# Fitting a helical minibinder to a Thauera phasin

A tryptophan sits at the heart of this binding site, on a helix of a phasin domain-containing protein from Thauera. Around it lie mostly greasy side chains, along with a few asparagines that offer hydrogen bonds. Every structure and binding outcome described here is a computed prediction, and none comes from an experiment.

Target sequence: MTPDPRNVPNPRNALALFKANLELQFRLCDLMRRNTLRWNEAQNRMIDGCASEFEASATRLLDAPDWQQVGFVAADLGWKSLQQRNCALLKMAEAVVANQSALQQDMQQAWAQWQHDCTRALREASGAMPLSTTFENLLAPATRPALLPDGKS

Starting design, a 90-residue minibinder: SNFSMMHQMVVGALIVQAIADISVLYYKIENGDSDDDIKEMEKILGIIKIILDTLKLIADSKKAKKFVDMLQGYADAAEEMIKEKKRRNN

In the starting model, the binder's first helix ran along the site, with its Val16 against the target's Trp114. Its third helix met the target's stretch from Leu131 to Leu138. A script chose the mutations, all in the binder, and each variant was built on the best design so far and compared with it.

## 1. Positions 15, 16, 67 and 77

Ile15Val, Val16Phe, Phe67Trp and Ala77Ser together gave a large predicted loss. The variant could not be placed reliably on the target. Val16 had been nestled among the target's Leu17, Asn21, Trp114, Cys118 and Phe135, where a ring might not fit, though any of the mutations could have contributed.

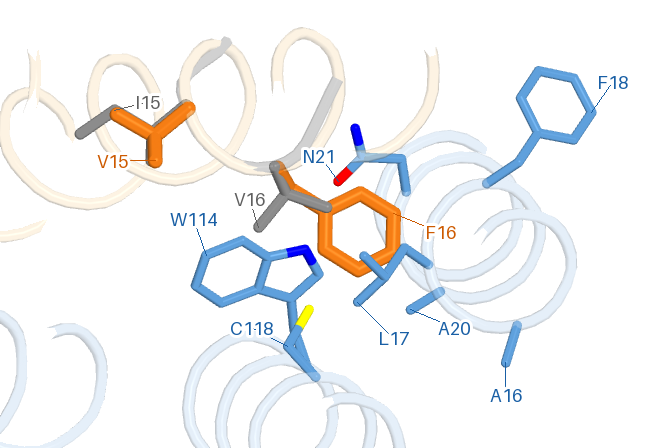
Val16Phe and Ile15Val overlaid on the earlier pose near the target's Leu17, Asn21 and Trp114, with old side chains gray, new ones orange and target residues blue. In every panel, a dashed line is a polar contact in that particular model; only those that persist from model to model count as bonds in the text.

## 2. Position 22

Ile22Leu left predicted binding essentially unchanged, and isoleucine stayed. Both side chains only grazed the target's Val8, so moving a methyl branch probably mattered little.

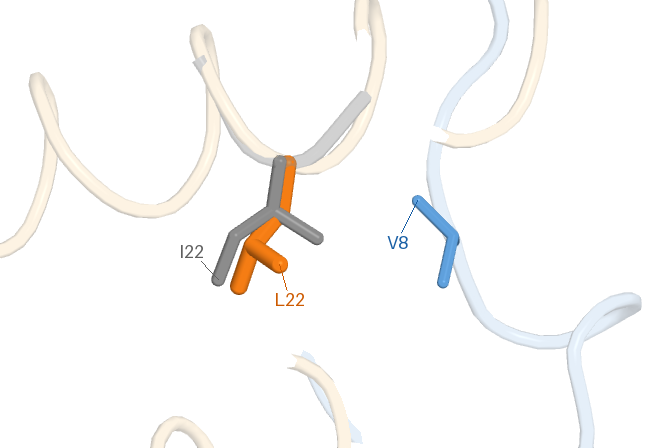
Ile22Leu beside the target's Val8.

## 3. Positions 12, 19, 23 and 67

Combining Gly12Tyr, Ile19Gly, Ser23Ile and Phe67Gln produced a steep predicted loss. No dependable pose emerged. Ile19 had rested on the target's Pro9 and Leu17, and Phe67 on its Leu131, Thr134, Phe135 and Leu138. Glycine and glutamine plausibly left both greasy patches poorly covered.

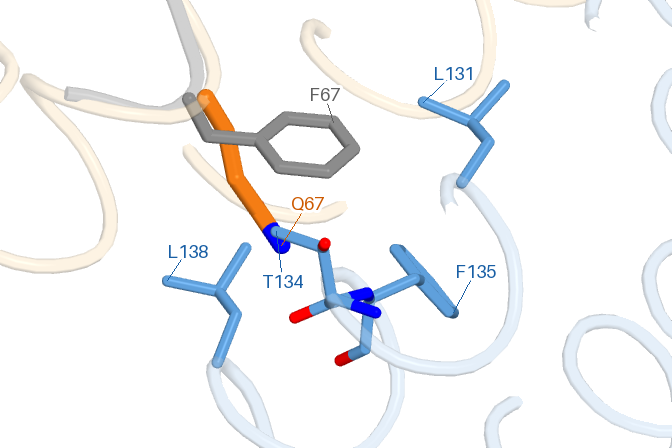
Phe67Gln overlaid on the earlier pose, by the target's Leu131, Thr134, Phe135 and Leu138.

## 4. Positions 22, 26, 63 and 67

Ile22Val, Tyr26Arg, Lys63Leu and Phe67Tyr also brought a large predicted loss, with the binder's placement uncertain. Lys63 had hydrogen-bonded to the backbone of the target's Asn137, which a leucine side chain cannot do. Tyr67 may also have brought a hydroxyl into nonpolar surroundings.

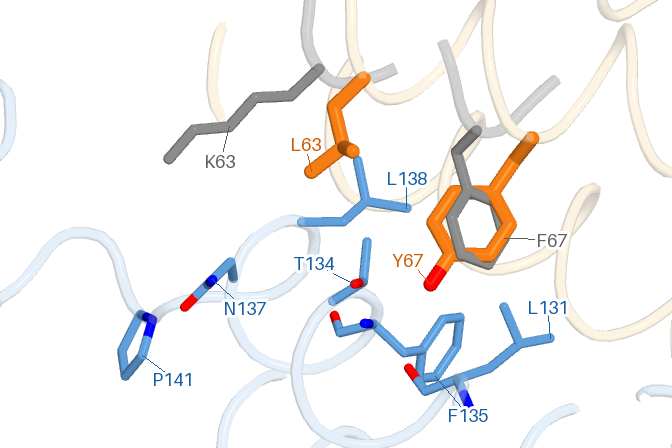
Phe67Tyr and Lys63Leu near the target's Phe135, Asn137 and Leu138.

## 5. Positions 12, 13, 15 and 19

With Gly12Ala, Ala13Val, Ile15Lys and Ile19Leu, the predicted loss was severe. Ala12 reached the target's Trp111 and Trp114, but the pose shifted. Lys15 gave up isoleucine's contact with the target's Phe135, Leu19 lost Leu17, and the binder's Lys63 let go of Asn137 and Leu138. A charge beside that hydrophobic patch is one possible cause.

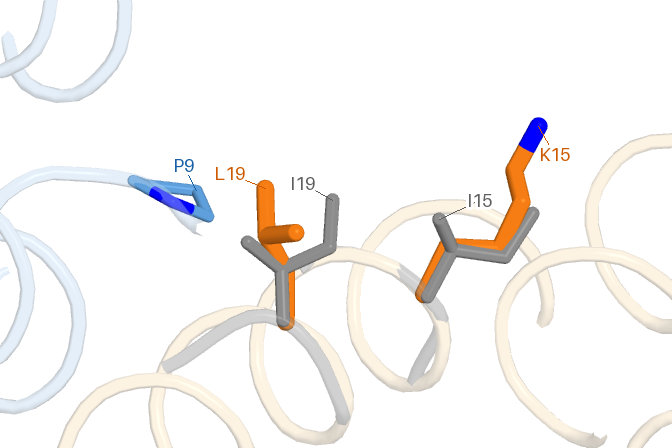
Ile19Leu and Ile15Lys with the target's Pro9, the old binder overlaid on the new pose.

## 6. Position 23

Ser23Tyr delivered a predicted gain and was carried forward. This first-helix serine had touched the target's Pro9 and hydrogen-bonded to its backbone. Tyrosine gave up the bond but lay against Pro9, Asn13, Ala14, Leu17, Leu122, Ala125, Met129 and Leu131. The binder's Ile22 and Tyr26 also picked up the target's Met129, although Tyr26 left Pro5 and Val8. The ring seems to have filled a largely nonpolar pocket that serine was too small to occupy.

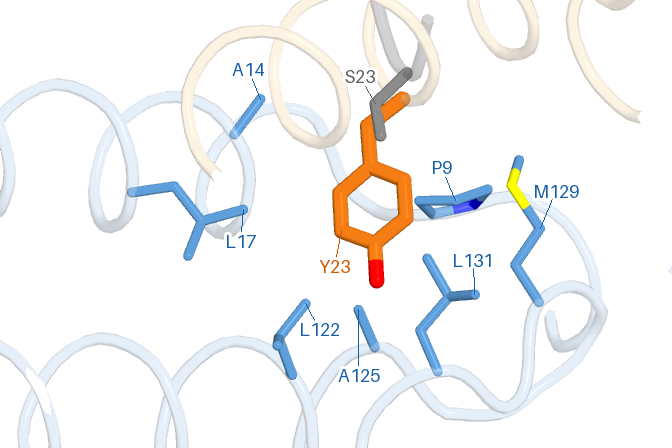
Ser23Tyr among the target's Pro9, Ala14, Leu17, Leu122, Ala125, Met129 and Leu131.

## 7. Position 70

Met70Glu came out as a predicted loss. On the third helix, methionine had covered the target's Leu131 and Thr134. Glutamate kept Leu131 and formed hydrogen bonds with Ser132, but lost Thr134, while the binder's Lys63 came away from Asn137 and Leu138. The new bonds apparently did not repay the lost contacts and the cost of drawing a charge out of water.

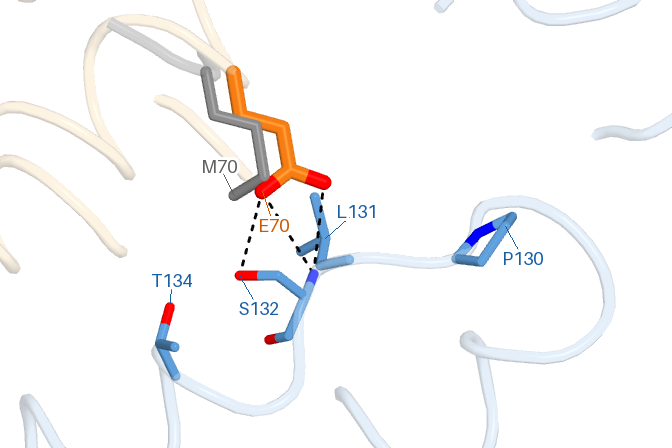
Met70Glu beside the target's Leu131, Ser132 and Thr134.

## 8. Position 21

Asp21Asn made no appreciable difference to the prediction and was not kept. Aspartate had no consistent target contact, and asparagine merely brushed the target's Phe18, suggesting a peripheral position.

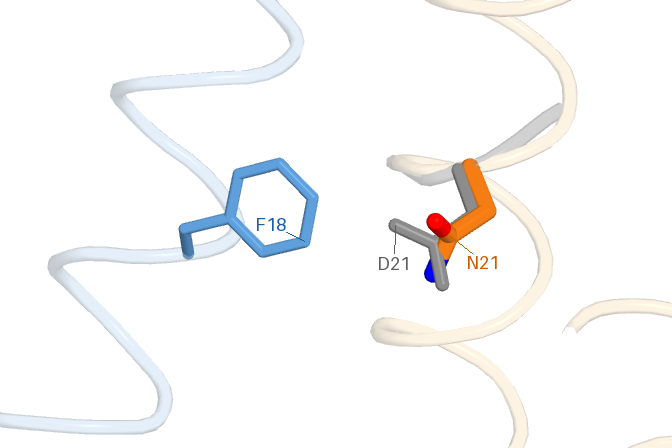
Asp21Asn near the target's Phe18.

## 9. Positions 15, 16, 27 and 67

A heavy predicted loss followed Ile15Trp, Val16Ser, Tyr27Trp and Phe67Gln. The model found no convincing arrangement of the complex. Serine and glutamine replaced hydrophobic side chains that had both touched the target's Phe135, a likely cost, though the added tryptophans may share the blame.

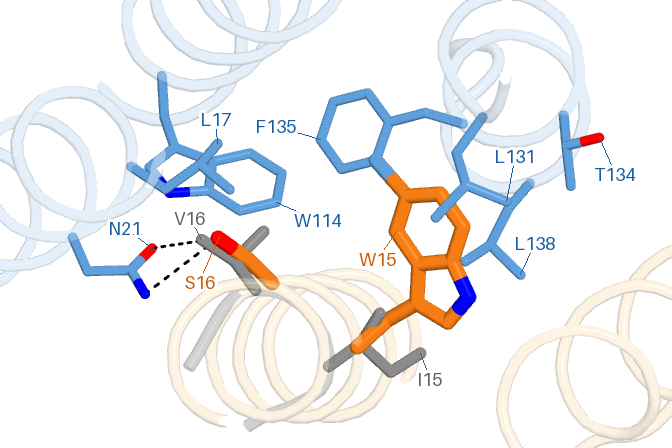
Val16Ser and Ile15Trp near the target's Leu17, Trp114, Phe135 and Leu138.

## 10. Position 9

Met9Thr resulted in a predicted loss. Methionine had stretched from the first helix to the target's Leu28, Met107 and Trp111. Threonine kept Trp111 and met Leu24, but lost the other two. This patch appears to favor a longer nonpolar side chain.

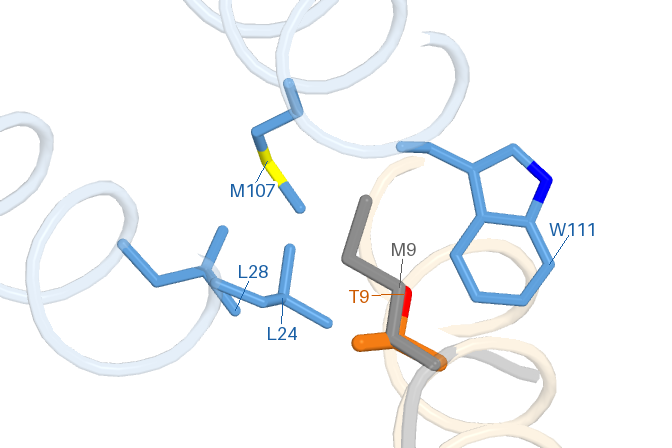
Met9Thr with the target's Leu24, Leu28, Met107 and Trp111.

## 11. Positions 13, 15, 66 and 67

Ala13Thr, Ile15Val, Lys66Glu and Phe67Met made a predicted gain, and all four joined Tyr23 in the best design so far. Thr13 kept the backbone hydrogen bond to the target's Asn21 and added packing against Asn21 and Trp114. Val15 settled onto the target's Phe135 and Leu138, which isoleucine had only skimmed in the preceding design. Met67 traded Leu138 for Leu131, and position 66 had no lasting contact either way. A snugger fit may explain the gain, but no single mutation can be credited.

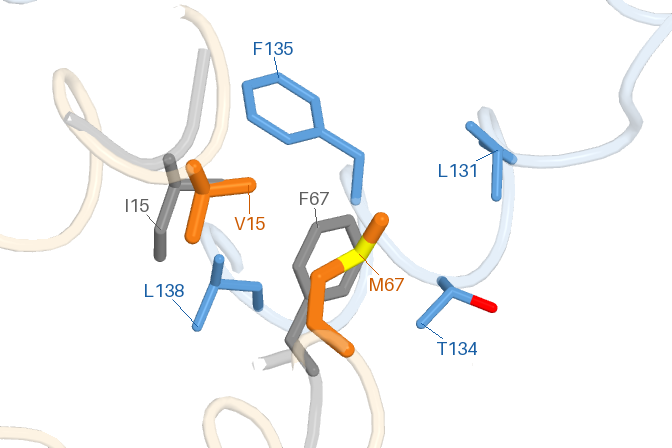
Phe67Met and Ile15Val against the target's Leu131, Thr134, Phe135 and Leu138.

## 12. Positions 12, 15, 19 and 71

Gly12Pro, Val15Ser, Ile19Phe and Leu71Val added up to a predicted loss. Pro12 gained packing against the target's Trp111 and Trp114, but proline tends to strain a helix. Ser15 lost the target's Phe135, Phe19 exchanged Leu17 for Phe135, and the shorter Val71 no longer reached Leu131.

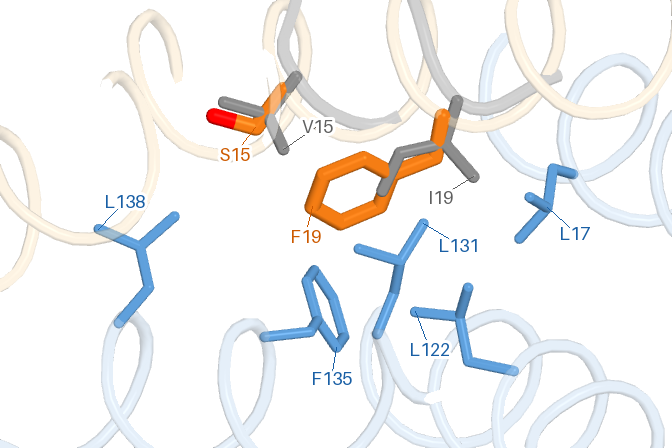
Ile19Phe and Val15Ser near the target's Leu17, Leu122, Phe135 and Leu138.

## 13. Positions 17, 21, 23 and 63

The prediction for Gln17Asn, Asp21Leu, Tyr23Ser and Lys63Asn was a loss. The binder's Asn17 gained a hydrogen bond to the target's Asn21, and its Leu21 leaned on Phe18, while Asn63 held Asn137 but lost Leu138. Ser23 returned to contacting only the target's Pro9. Given variant 6, emptying the tyrosine's pocket was probably a major cost.

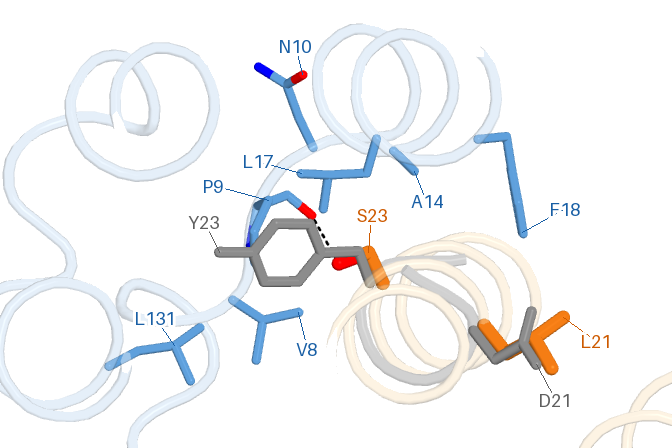
Tyr23Ser and Asp21Leu near the target's Pro9, Ala14, Leu17 and Phe18.

## 14. Positions 16, 20, 30 and 64

Val16Thr, Ala20Arg, Glu30Phe and Ala64Val led to a large predicted loss and no trustworthy pose. Ala20 had sat against the target's Leu17 and Phe18, perhaps too tight and greasy a spot for arginine. Threonine also introduced a hydroxyl where valine had faced the target's Trp114.

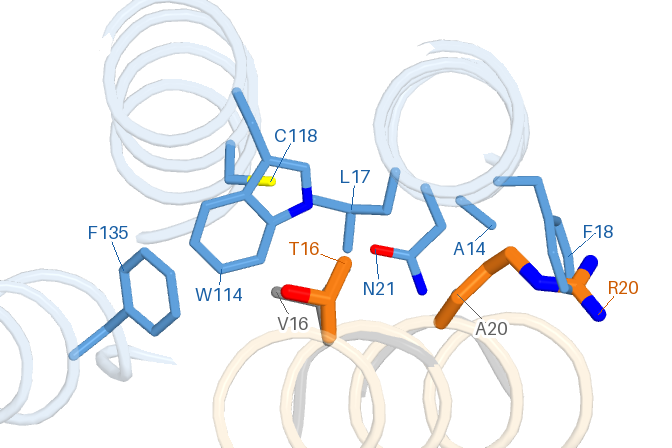
Val16Thr and Ala20Arg overlaid on the earlier pose, near the target's Leu17, Phe18 and Trp114.

## 15. Positions 16, 20, 21 and 30

For Val16Thr, Ala20Ile, Asp21Leu and Glu30Asp, the predicted loss was again large. Thr16 hydrogen-bonded to the target's Asn21 but lost Leu17, and the binder's Thr13 lost its hold on that same asparagine. Ile20 and Asp30 kept their predecessors' partners. Either threonine's polarity or isoleucine's bulk could have unseated the first helix locally.

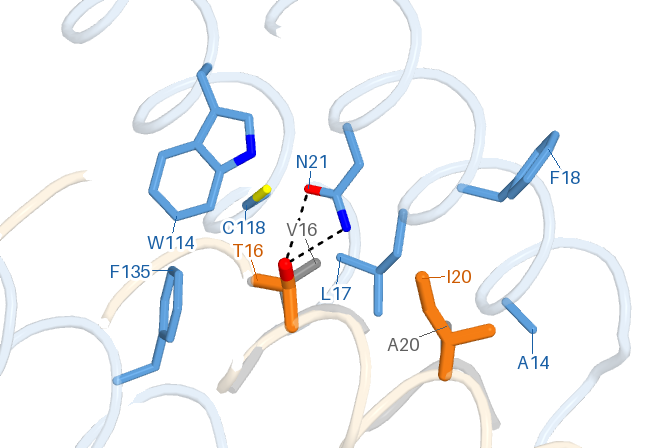
Val16Thr and Ala20Ile by the target's Leu17, Phe18, Asn21 and Trp114.

## 16. Positions 12, 19, 20 and 27

Gly12Ile, Ile19Phe, Ala20Met and Tyr27Trp registered a major predicted loss. The complex had no well-defined pose. Every mutation enlarged a side chain on the first helix's binding face, including one beside the target's Trp111 and Trp114, so overcrowding is a reasonable guess.

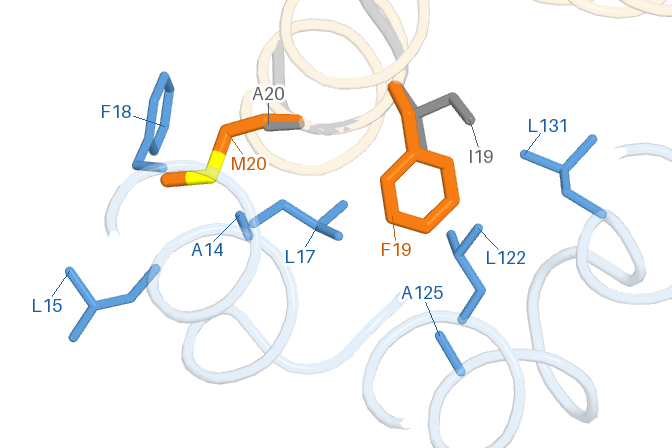
Ile19Phe and Ala20Met overlaid on the earlier pose, near the target's Leu17, Phe18 and Leu122.

## What this target wants

The best design overall was variant 11, carrying Ala13Thr, Ile15Val, Ser23Tyr, Lys66Glu and Phe67Met. It showed a large predicted gain over the start, with a confidently modelled interface.

Final sequence: SNFSMMHQMVVGTLVVQAIADIYVLYYKIENGDSDDDIKEMEKILGIIKIILDTLKLIADSKKAKEMVDMLQGYADAAEEMIKEKKRRNN

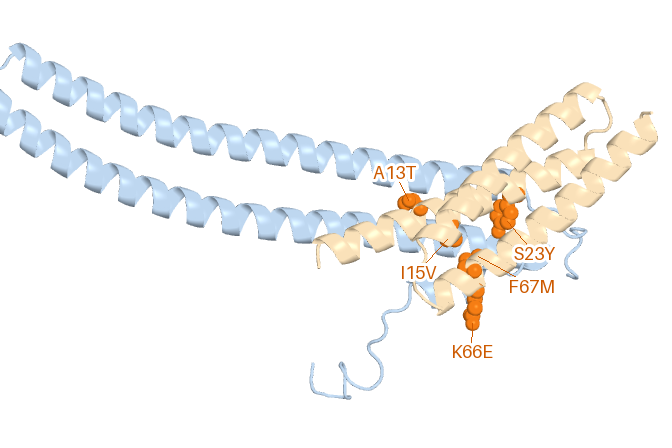
The final complex, with the target pale blue, the binder pale orange and side chains changed from the start as orange spheres.

The predictions favor a mostly hydrophobic binding face. Single mutations give the clearest evidence: tyrosine at binder position 23 for the pocket lined by the target's Pro9, Leu17 and Leu122, methionine at 9 to reach Leu28, Met107 and Trp111, and methionine over glutamate at 70, beside Leu131.

The remaining preferences rest on grouped mutations and are less certain. They point to compact residues at binder positions 12, 13 and 20, branched nonpolar ones at 15, 16 and 19, and methionine or phenylalanine at 67 against the target's Phe135. The best design also kept hydrogen bonds from its Thr13 to the target's Asn21 and from its Lys63 to Asn137.

The models argue against crowding the middle of the first helix, putting polar groups at positions 15, 16 or 67, and trading hydrophobic packing for an extra hydrogen bond.